The target was the anti-sigma factor antagonist from the FCB group.

Target sequence: MKLEIKPSGDATVLELSGDVTDVSDSGLMRETVHKLAEQGKTKVVADLGNVGLMNSLGIGMLIASYTTLKNKAGDLKLANITDRIKSLLVITRLLTVFDCYDSVNEAVRSFKK

Starting nanobody, numbered sequentially along the chain: EVQLVESGGGVVQPGGSLRLSCVASRISFDLLLVAWYRQTPGNQRDWLATIYLNIFMNYADSVKGRFTVSRDNAKNTVYLQMNSLRPEDTALYYCRDFKRDYWGQGTLVTVSS

A model of the two together, with the target as the first chain:
């Protein structure tokens, strides 16, 4: 898994690419989100458009990152989810927990009050 | 309209155990992703544990190995089992539903000799 950090308005966009299948992938995302939260950058969008396989470690990564941001009055929003990722969120019943958007721009705009 | 209700707090000696419960005020509200927090006077609420259904649990380092979060699906109830209690565990304990950001009013735990 590769992870790139891009600011976008009030939000921070995390562009993920590759597979999310091992402990190092989960650790990288969780550490990145923790540092953002400490910096007060608590409005985060995960761009999943280039993510391939995601297993239970990937799901745990998303839950842990989400709770870290919510603990700082922020949020983790998901953008560009593929049919594979959407099916995984349906099976795990997380589609009702995460706010999912068709594009990064829509996700970023959703943070505006 | 929906409130979370914590119960099970009380006075216990060091080394003792308590089990806290969290339910929703409306039976139709499914507790999917829930966390426990505690708060001492003059301090921010500290995150303790998160549970997603019965399949993902994550703990703060300060309570790992002593506290266990669990869920009874039939009763739609989330539990926090607290073992090996210490005086520093004295606090008001809250549960939180992450999707709707609902909180309870808390249940007091006092650990004293």
């Amino acid at each position: 898994m590769k992870l790139e950090i891009k600011p976008s308005g009030d939000a921070t966009v995390l562009e993920l690419s590759g597979d999310v299948t091992d402990v190092s992938d989960s650790g990288l995302m969780r550490e990145t989100v923790h540092k953002l939260a400490e910096q007060g950058k608590t409005k985060v969008v995960a761009d999943l458009g280039n993510v391939g396989l995601m297993n239970s470690l990937g799901i745990g990564m998303l839950i842990a990152s989400y709770t870290t941001l919510k603990n700082k009055a922020g949020d983790l929003k998901l953008a560009n989810i593929t049919d594979r990722i959407k099916s995984l969120l349906v099976i795990t019943r997380l589609l009702t927990v995460f706010d999912c958007y068709d594009s990064v721009n829509e996700a970023v705009r959703s943070f505006k009050k | 309209e929906v409130q979370l209700v914590e119960s099970g707090g009380g006075v216990v000696q060091p080394g003792g155990s308590l089990r806290l419960s969290c339910v929703a005020s409306r039976i139709s509200f499914d507790l999917l992703l829930v966390a426990w927090y505690r708060q001492t006077p003059g301090n921010q609420r500290d995150w303790l544990a998160t549970i997603y259904l019965n399949i993902f649990m994550n703990y703060a380092d300060s309570v790992k190995g002593r506290f266990t979060v669990s869920r009874d699906n039939a009763k739609n109830t989330v539990y926090l089992q607290m073992n090996s209690l210490r005086p520093e565990d004295t606090a008001l304990y809250y549960c939180r539903d992450f999707k709707r950001d609902y909180w309870g009013q808390g249940t007091l735990v006092t650990v004293s000799s």

All the structures and binding changes here came from a computational model, and none was observed in an experiment.

## Leu32Pro

Carrying Leu32Pro, the nanobody formed a complex that appeared less stable in the model than that of the starting design, our first template. Leu32, in CDR1, had rested against the target's Arg93 and Val97. Proline only grazed Arg93 and no longer reached Val97.

Hydrogen bonds appeared elsewhere, from the binder's Tyr52 to the target's Thr92 and from its Asn58 to the target's Arg30, but evidently did not compensate. Proline is short and constrains the backbone, so either the lost packing or a reshaped loop could have been responsible. We kept the template.

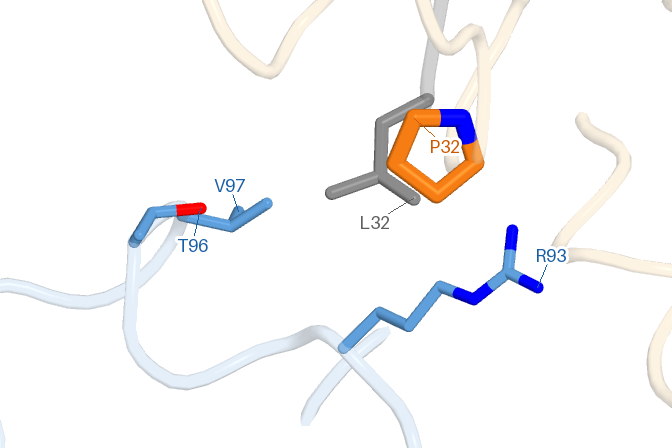
Leu32Pro, with the old side chain in gray, the new one in orange, and the target's Arg93, Thr96 and Val97 in blue. Each close-up shows one of several predicted models, with close polar atoms joined by dashes; the description keeps to bonds found in a majority of the models.

## Tyr52Asp/Phe98Lys

When Tyr52Asp/Phe98Lys was introduced, predicted binding weakened sharply. In the template, Tyr52 of CDR2 lay against the target's Ile63, Thr92 and Leu94 and hydrogen-bonded to the backbone of Thr92. Phe98 of CDR3 lay against the target's Tyr66, Thr67 and Lys70.

The model could not place this mutant reliably, so we had no new contacts to read. Both mutations traded a ring for a charge, one beside greasy side chains and the other beside a target lysine. Either could have been costly, and the pair was dropped.

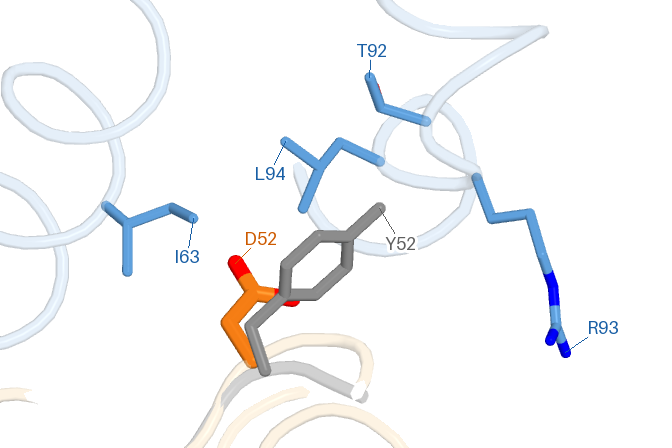
Tyr52Asp, with the mutant laid onto the template's pose, beside the target's Ile63, Thr92, Arg93 and Leu94.

## Thr50Tyr/Asn58Glu

Binding after Thr50Tyr/Asn58Glu was predicted to improve. Both positions are in CDR2. Thr50 had touched only the target's Thr67, whereas tyrosine spread over Ile63, Ala64 and Thr67, a largely nonpolar stretch of helix. Asn58 had scarcely reached the target's Arg30, and glutamate, longer and negatively charged, formed a salt bridge with it. The binder's Leu33 also picked up contact with the target's Ile63 and Thr67.

Broader packing and complementary charge were both plausible reasons, but the mutations came together, so neither could take the credit alone. This mutant became the template.

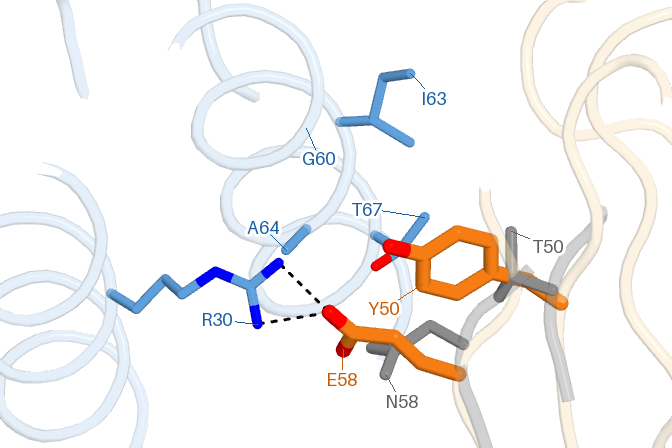
Thr50Tyr/Asn58Glu, with the target's Arg30, Gly60, Ile63, Ala64 and Thr67.

## Leu33Gln/Phe56Gly

What Leu33Gln/Phe56Gly did to predicted binding was weaken it greatly. Leu33, in CDR1, had been nestled against the target's Ile63, Tyr66 and Thr67. Phe56, in CDR2, had covered the target's Ser56, Ile59, Gly60 and Ile63.

No trustworthy arrangement emerged for the mutant. Glutamine brought a polar amide to a hydrophobic spot, and glycine removed the ring altogether. Stripping nonpolar cover from around the target's Ile63 was a likely cause, though we could not divide the blame. The template stood.

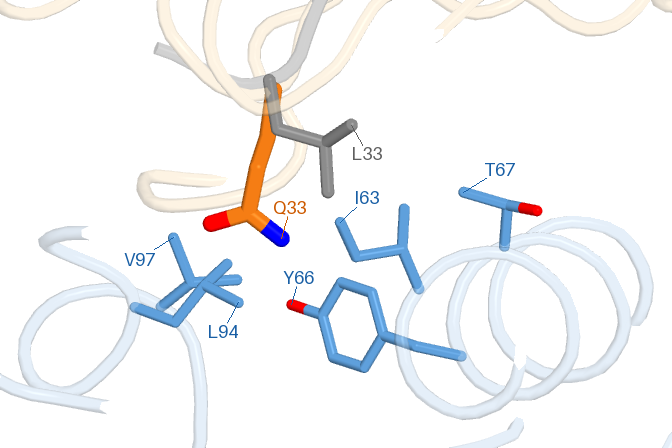
Leu33Gln, with the mutant laid onto the template's pose, beside the target's Ile63, Tyr66, Thr67, Leu94 and Val97.

## Tyr52Leu/Lys99Asn

With Tyr52Leu/Lys99Asn, the modelled complex looked far less stable than the template's. The binder's Tyr52 had been touching the target's Ile63 and Leu94 while bonding to the backbone of Thr92. Lys99, in CDR3, had leaned on the target's Thr96 and Val97, hydrogen-bonded to the backbone of Val97, and made a salt bridge with the target's Asp99.

The mutant's docking was too uncertain to interpret. Leucine has no hydroxyl and asparagine has no charge, so polar anchors in both loops were at risk. We set the pair aside.

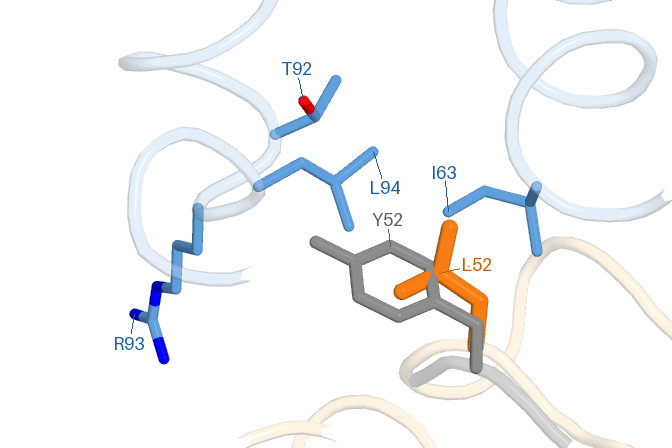
Tyr52Leu, with the target's Ile63, Thr92, Arg93 and Leu94.

## Tyr52Leu

When Tyr52Leu went in alone, binding was predicted to weaken severely. Leucine still sat against the target's Ile63 and Leu94, but the hydrogen bond to the backbone of Thr92 was gone. The binder's Leu33 also lost touch with the target's Thr67. New contacts from the binder's Leu32 and Leu53, to the target's Val97 and Arg93 respectively, did not rescue it.

So a greasy side chain was apparently not enough here. Tyrosine offers a flat surface for packing and a polar tip that can reach the target's backbone, and it stayed in the template.

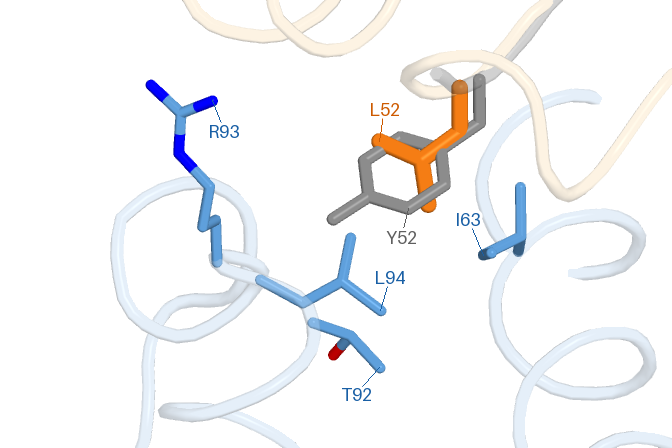
Tyr52Leu as a single mutation, with the target's Ile63, Thr92, Arg93 and Leu94.

## Arg96Lys

Binding after Arg96Lys was reduced, according to the prediction. Arg96, in CDR3, had sat close to the target's Lys70, positive beside positive, and lysine made no consistent contact with the target. The binder's Asp101 gained a salt bridge with Lys70, while its Phe98 gained contact with the target's Asn71 and lost it with Tyr66.

You might have expected less repulsion and a new salt bridge to help, and the contacts did not really explain the decline. Arginine may have helped hold the loop in shape. We retained it.

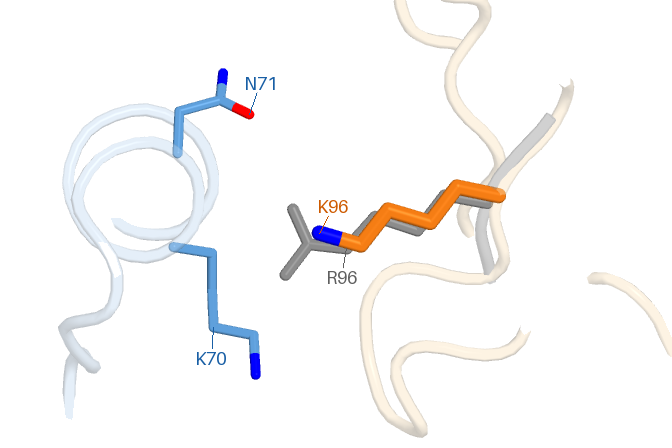
Arg96Lys, with the target's Lys70 and Asn71.

## Leu32Tyr/Arg96Gln

What Leu32Tyr/Arg96Gln did in the model was weaken binding drastically. The binder's Leu32 had been resting on the target's Arg93, and its Arg96 had been near the target's Lys70. The mutant gave no dependable picture of the complex.

Glutamine removed the like charge, but any benefit was outweighed. The larger ring in CDR1 might have fitted poorly, or CDR3 might have needed its arginine. Neither mutation was carried forward.

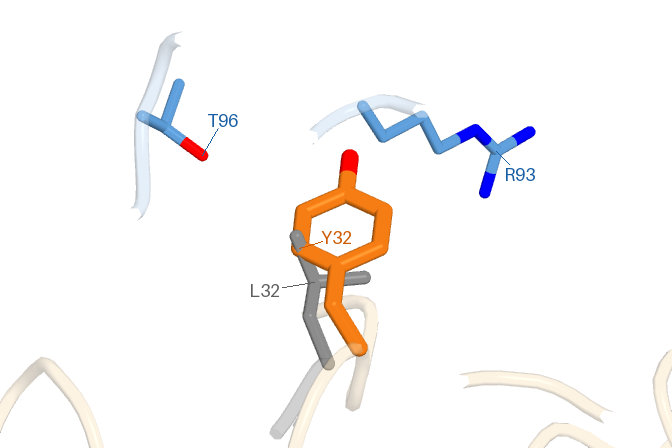
Leu32Tyr, with the target's Arg93 and Thr96.

## Tyr50Arg

Carrying Tyr50Arg, the complex was computed to be much less stable than the template's. The tyrosine had covered the target's Ile63, Ala64 and Thr67. Arginine kept only Thr67, touching it and hydrogen-bonding to it, and brought a positive charge close to the target's Arg30.

Elsewhere, the binder's Tyr52 bonded to the backbone of the target's Arg93 and its Ile55 met the target's Thr92, but its Phe98 came away from the target's Tyr66. Lost nonpolar packing and charge repulsion probably outweighed the gains, and the template was unchanged.

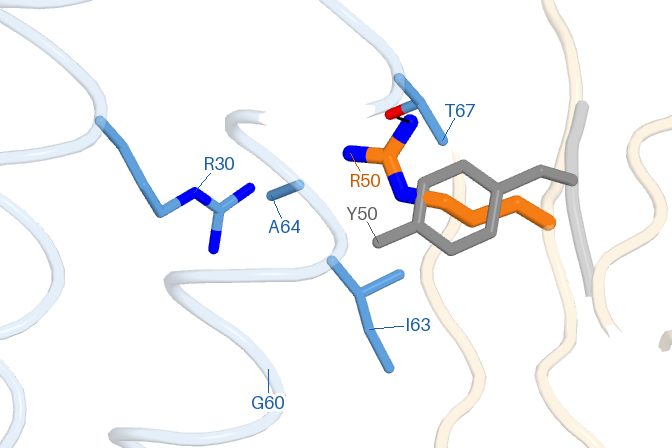
Tyr50Arg, with the target's Arg30, Gly60, Ile63, Ala64 and Thr67.

## Leu32Gln/Arg96Trp

Once Leu32Gln/Arg96Trp was introduced, expected binding fell steeply. The model could not settle on a placement, so we could not tell what replaced the contact between the binder's Leu32 and the target's Arg93, or how tryptophan sat near the target's Lys70.

A more polar CDR1 residue and a bulky CDR3 residue were both possible liabilities. Each position had already fared worse with a different single mutation, and we kept the original residues.

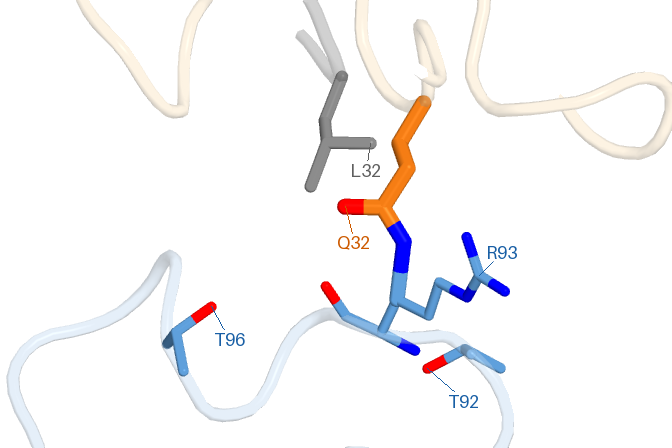
Leu32Gln, with the target's Thr92, Arg93 and Thr96.

## Tyr52Ile/Phe98Val

Binding after Tyr52Ile/Phe98Val was greatly reduced in the prediction. Isoleucine still touched the target's Ile63 and Leu94 but, like leucine before it, lacked the hydrogen bond to the backbone of Thr92. Valine kept the phenylalanine's contacts with the target's Tyr66 and Lys70 but lost Thr67. The binder's Leu33 also drew away from the target's Ile63 and Thr67.

Given the result for Tyr52Leu, losing the tyrosine might have been enough, so this told us little about valine itself. The pair was discarded.

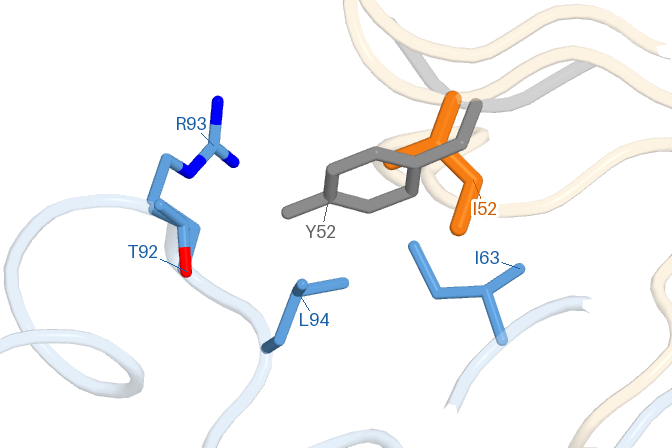
Tyr52Ile, with the target's Ile63, Thr92, Arg93 and Leu94.

## Phe98Leu

What Phe98Leu did to predicted binding was strengthen it greatly. Phenylalanine had lain across the target's Tyr66, Thr67 and Lys70. Leucine rested only on Thr67, and its backbone now hydrogen-bonded to Lys70.

The neighbors adjusted too. The binder's Trp47, in the framework, reached the target's Thr67, its Arg96 settled against the target's Lys70, and its Tyr52 bonded to the backbone of the target's Arg93, although its Leu33 lost contact with Thr67. The smaller side chain may have let the nanobody seat itself better against the helix while keeping the spot hydrophobic. This mutant became the template.

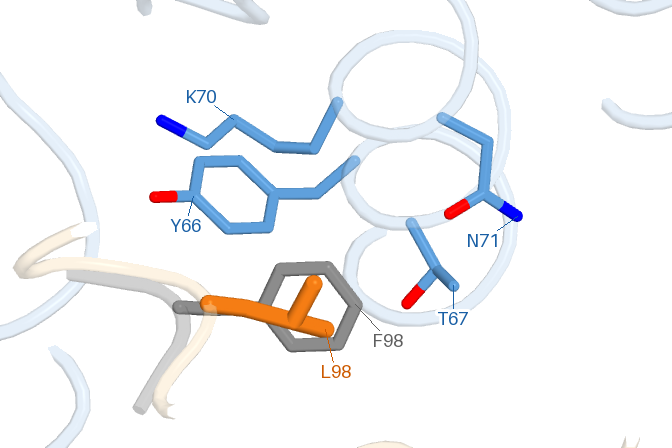
Phe98Leu, with the target's Tyr66, Thr67, Lys70 and Asn71.

## Asp101Trp

With Asp101Trp, the predicted complex appeared far less stable than the new template's. Asp101, in CDR3, had formed a salt bridge with the target's Lys70, and tryptophan instead lay against the target's Lys70 and Ala73.

The binder's Arg96 moved away from Lys70, which ended their like-charge encounter but also broke a hydrogen bond to the Lys70 backbone. The binder's Trp47 lost the target's Thr67 as well. The big ring seemed to have disturbed the surrounding fit while giving up a polar contact, so we kept aspartate.

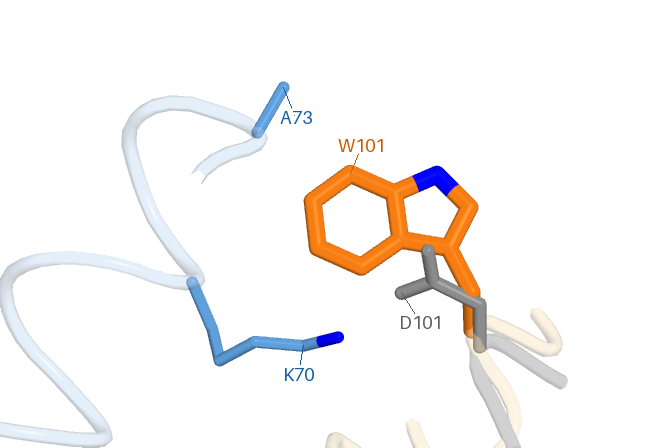
Asp101Trp, with the target's Lys70 and Ala73.

## Tyr50Lys

When Tyr50Lys was introduced, modelled binding weakened substantially. Lysine still touched the target's Ile63 and Thr67 but missed Ala64, and the binder's Arg96 no longer leaned on the target's Lys70.

These were modest changes for so large a loss. Taken with Tyr50Arg, they suggested that a flexible, positively charged chain was a poor substitute for a broad ring on this patch. The template kept its tyrosine.

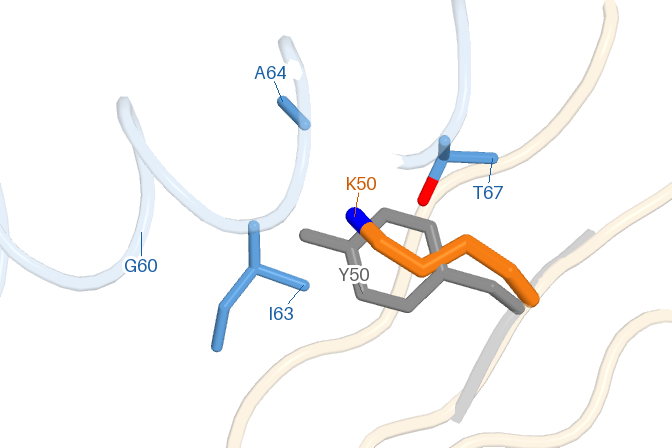
Tyr50Lys, with the target's Gly60, Ile63, Ala64 and Thr67.

## Asp101Ser

Binding after Asp101Ser was predicted to be about the same. Serine replaced the salt bridge to the target's Lys70 with a hydrogen bond to the same residue.

The negative charge therefore seemed dispensable, at least when a small polar group took its place. That pointed to bulk or lost polarity as the trouble with tryptophan. With no clear gain, we stayed with the template.

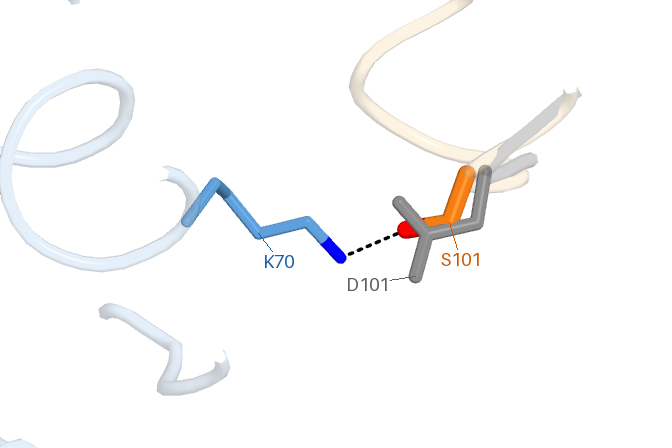
Asp101Ser, with the target's Lys70.

## Lys99Asn

What Lys99Asn did on its own was weaken predicted binding severely. The binder's lysine had touched the target's Val97, bonded to its backbone and paired with the target's Asp99. Asparagine touched the target's Tyr66 and Val97 but kept neither polar interaction.

Next door, the binder's Leu98 gained packing against the target's Tyr66 and Lys70 but lost its backbone hydrogen bond, and the binder's Arg96 stopped resting on Lys70. Lysine's reach and charge probably anchored this part of CDR3, and it stayed.

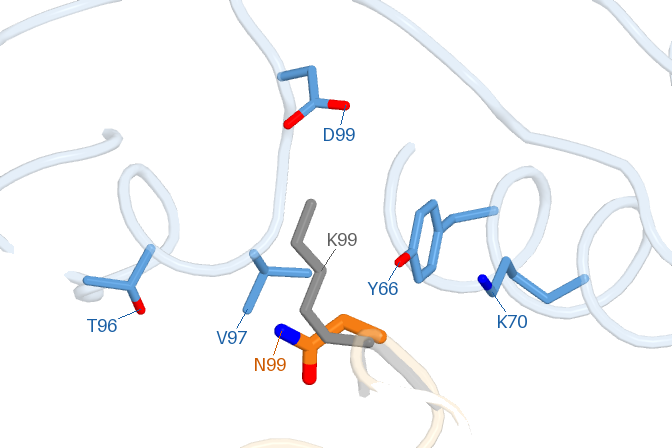
Lys99Asn, with the target's Tyr66, Lys70, Thr96, Val97 and Asp99.

## The resulting design

The best design overall carried Thr50Tyr/Asn58Glu/Phe98Leu. It was predicted to bind far better than the starting nanobody, and the model was confident about its interface.

Final sequence: EVQLVESGGGVVQPGGSLRLSCVASRISFDLLLVAWYRQTPGNQRDWLAYIYLNIFMEYADSVKGRFTVSRDNAKNTVYLQMNSLRPEDTALYYCRDLKRDYWGQGTLVTVSS

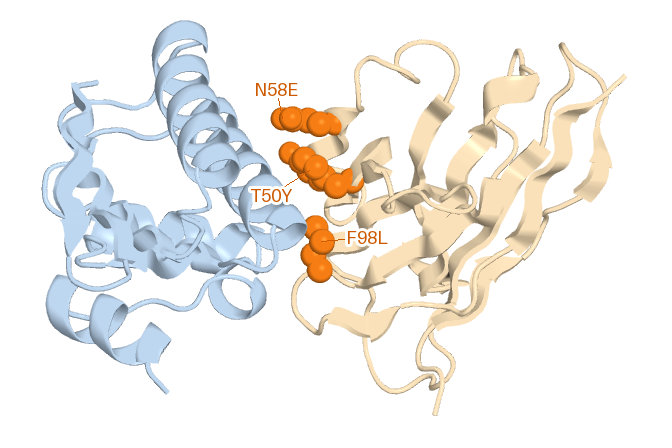
The whole final complex, with the target in pale blue, the binder in pale orange, and the side chains that differ from the start as orange spheres.

## What this target wants

The predictions favored nonpolar cover over the target's helix from Ile59 to Thr67, supplied by the binder's Leu33, Tyr50 and Phe56, although Leu33 and Phe56 were only tested together. They favored tyrosine at binder position 52, where it could both pack by the target's Ile63 and Leu94 and bond to the nearby backbone. At binder position 98, leucine did much better than phenylalanine.

Around that core, the best-predicted design matched the target's charges. The binder's Lys99 paired with the target's Asp99, and its Glu58 and Asp30 paired with the target's Arg30 and Arg93, respectively, though those acidic residues were not tested individually. The framework's Tyr37 and Trp47 met the target's Asn71 and were never varied. Near the target's Lys70, the predictions favored keeping the binder's Arg96 despite the like charge, with a small polar residue, aspartate or serine, at binder position 101.

On the binder, they argued against proline at 32, a positive charge at 50, an aliphatic replacement at 52, a short neutral side chain at 99 and a bulky ring at 101.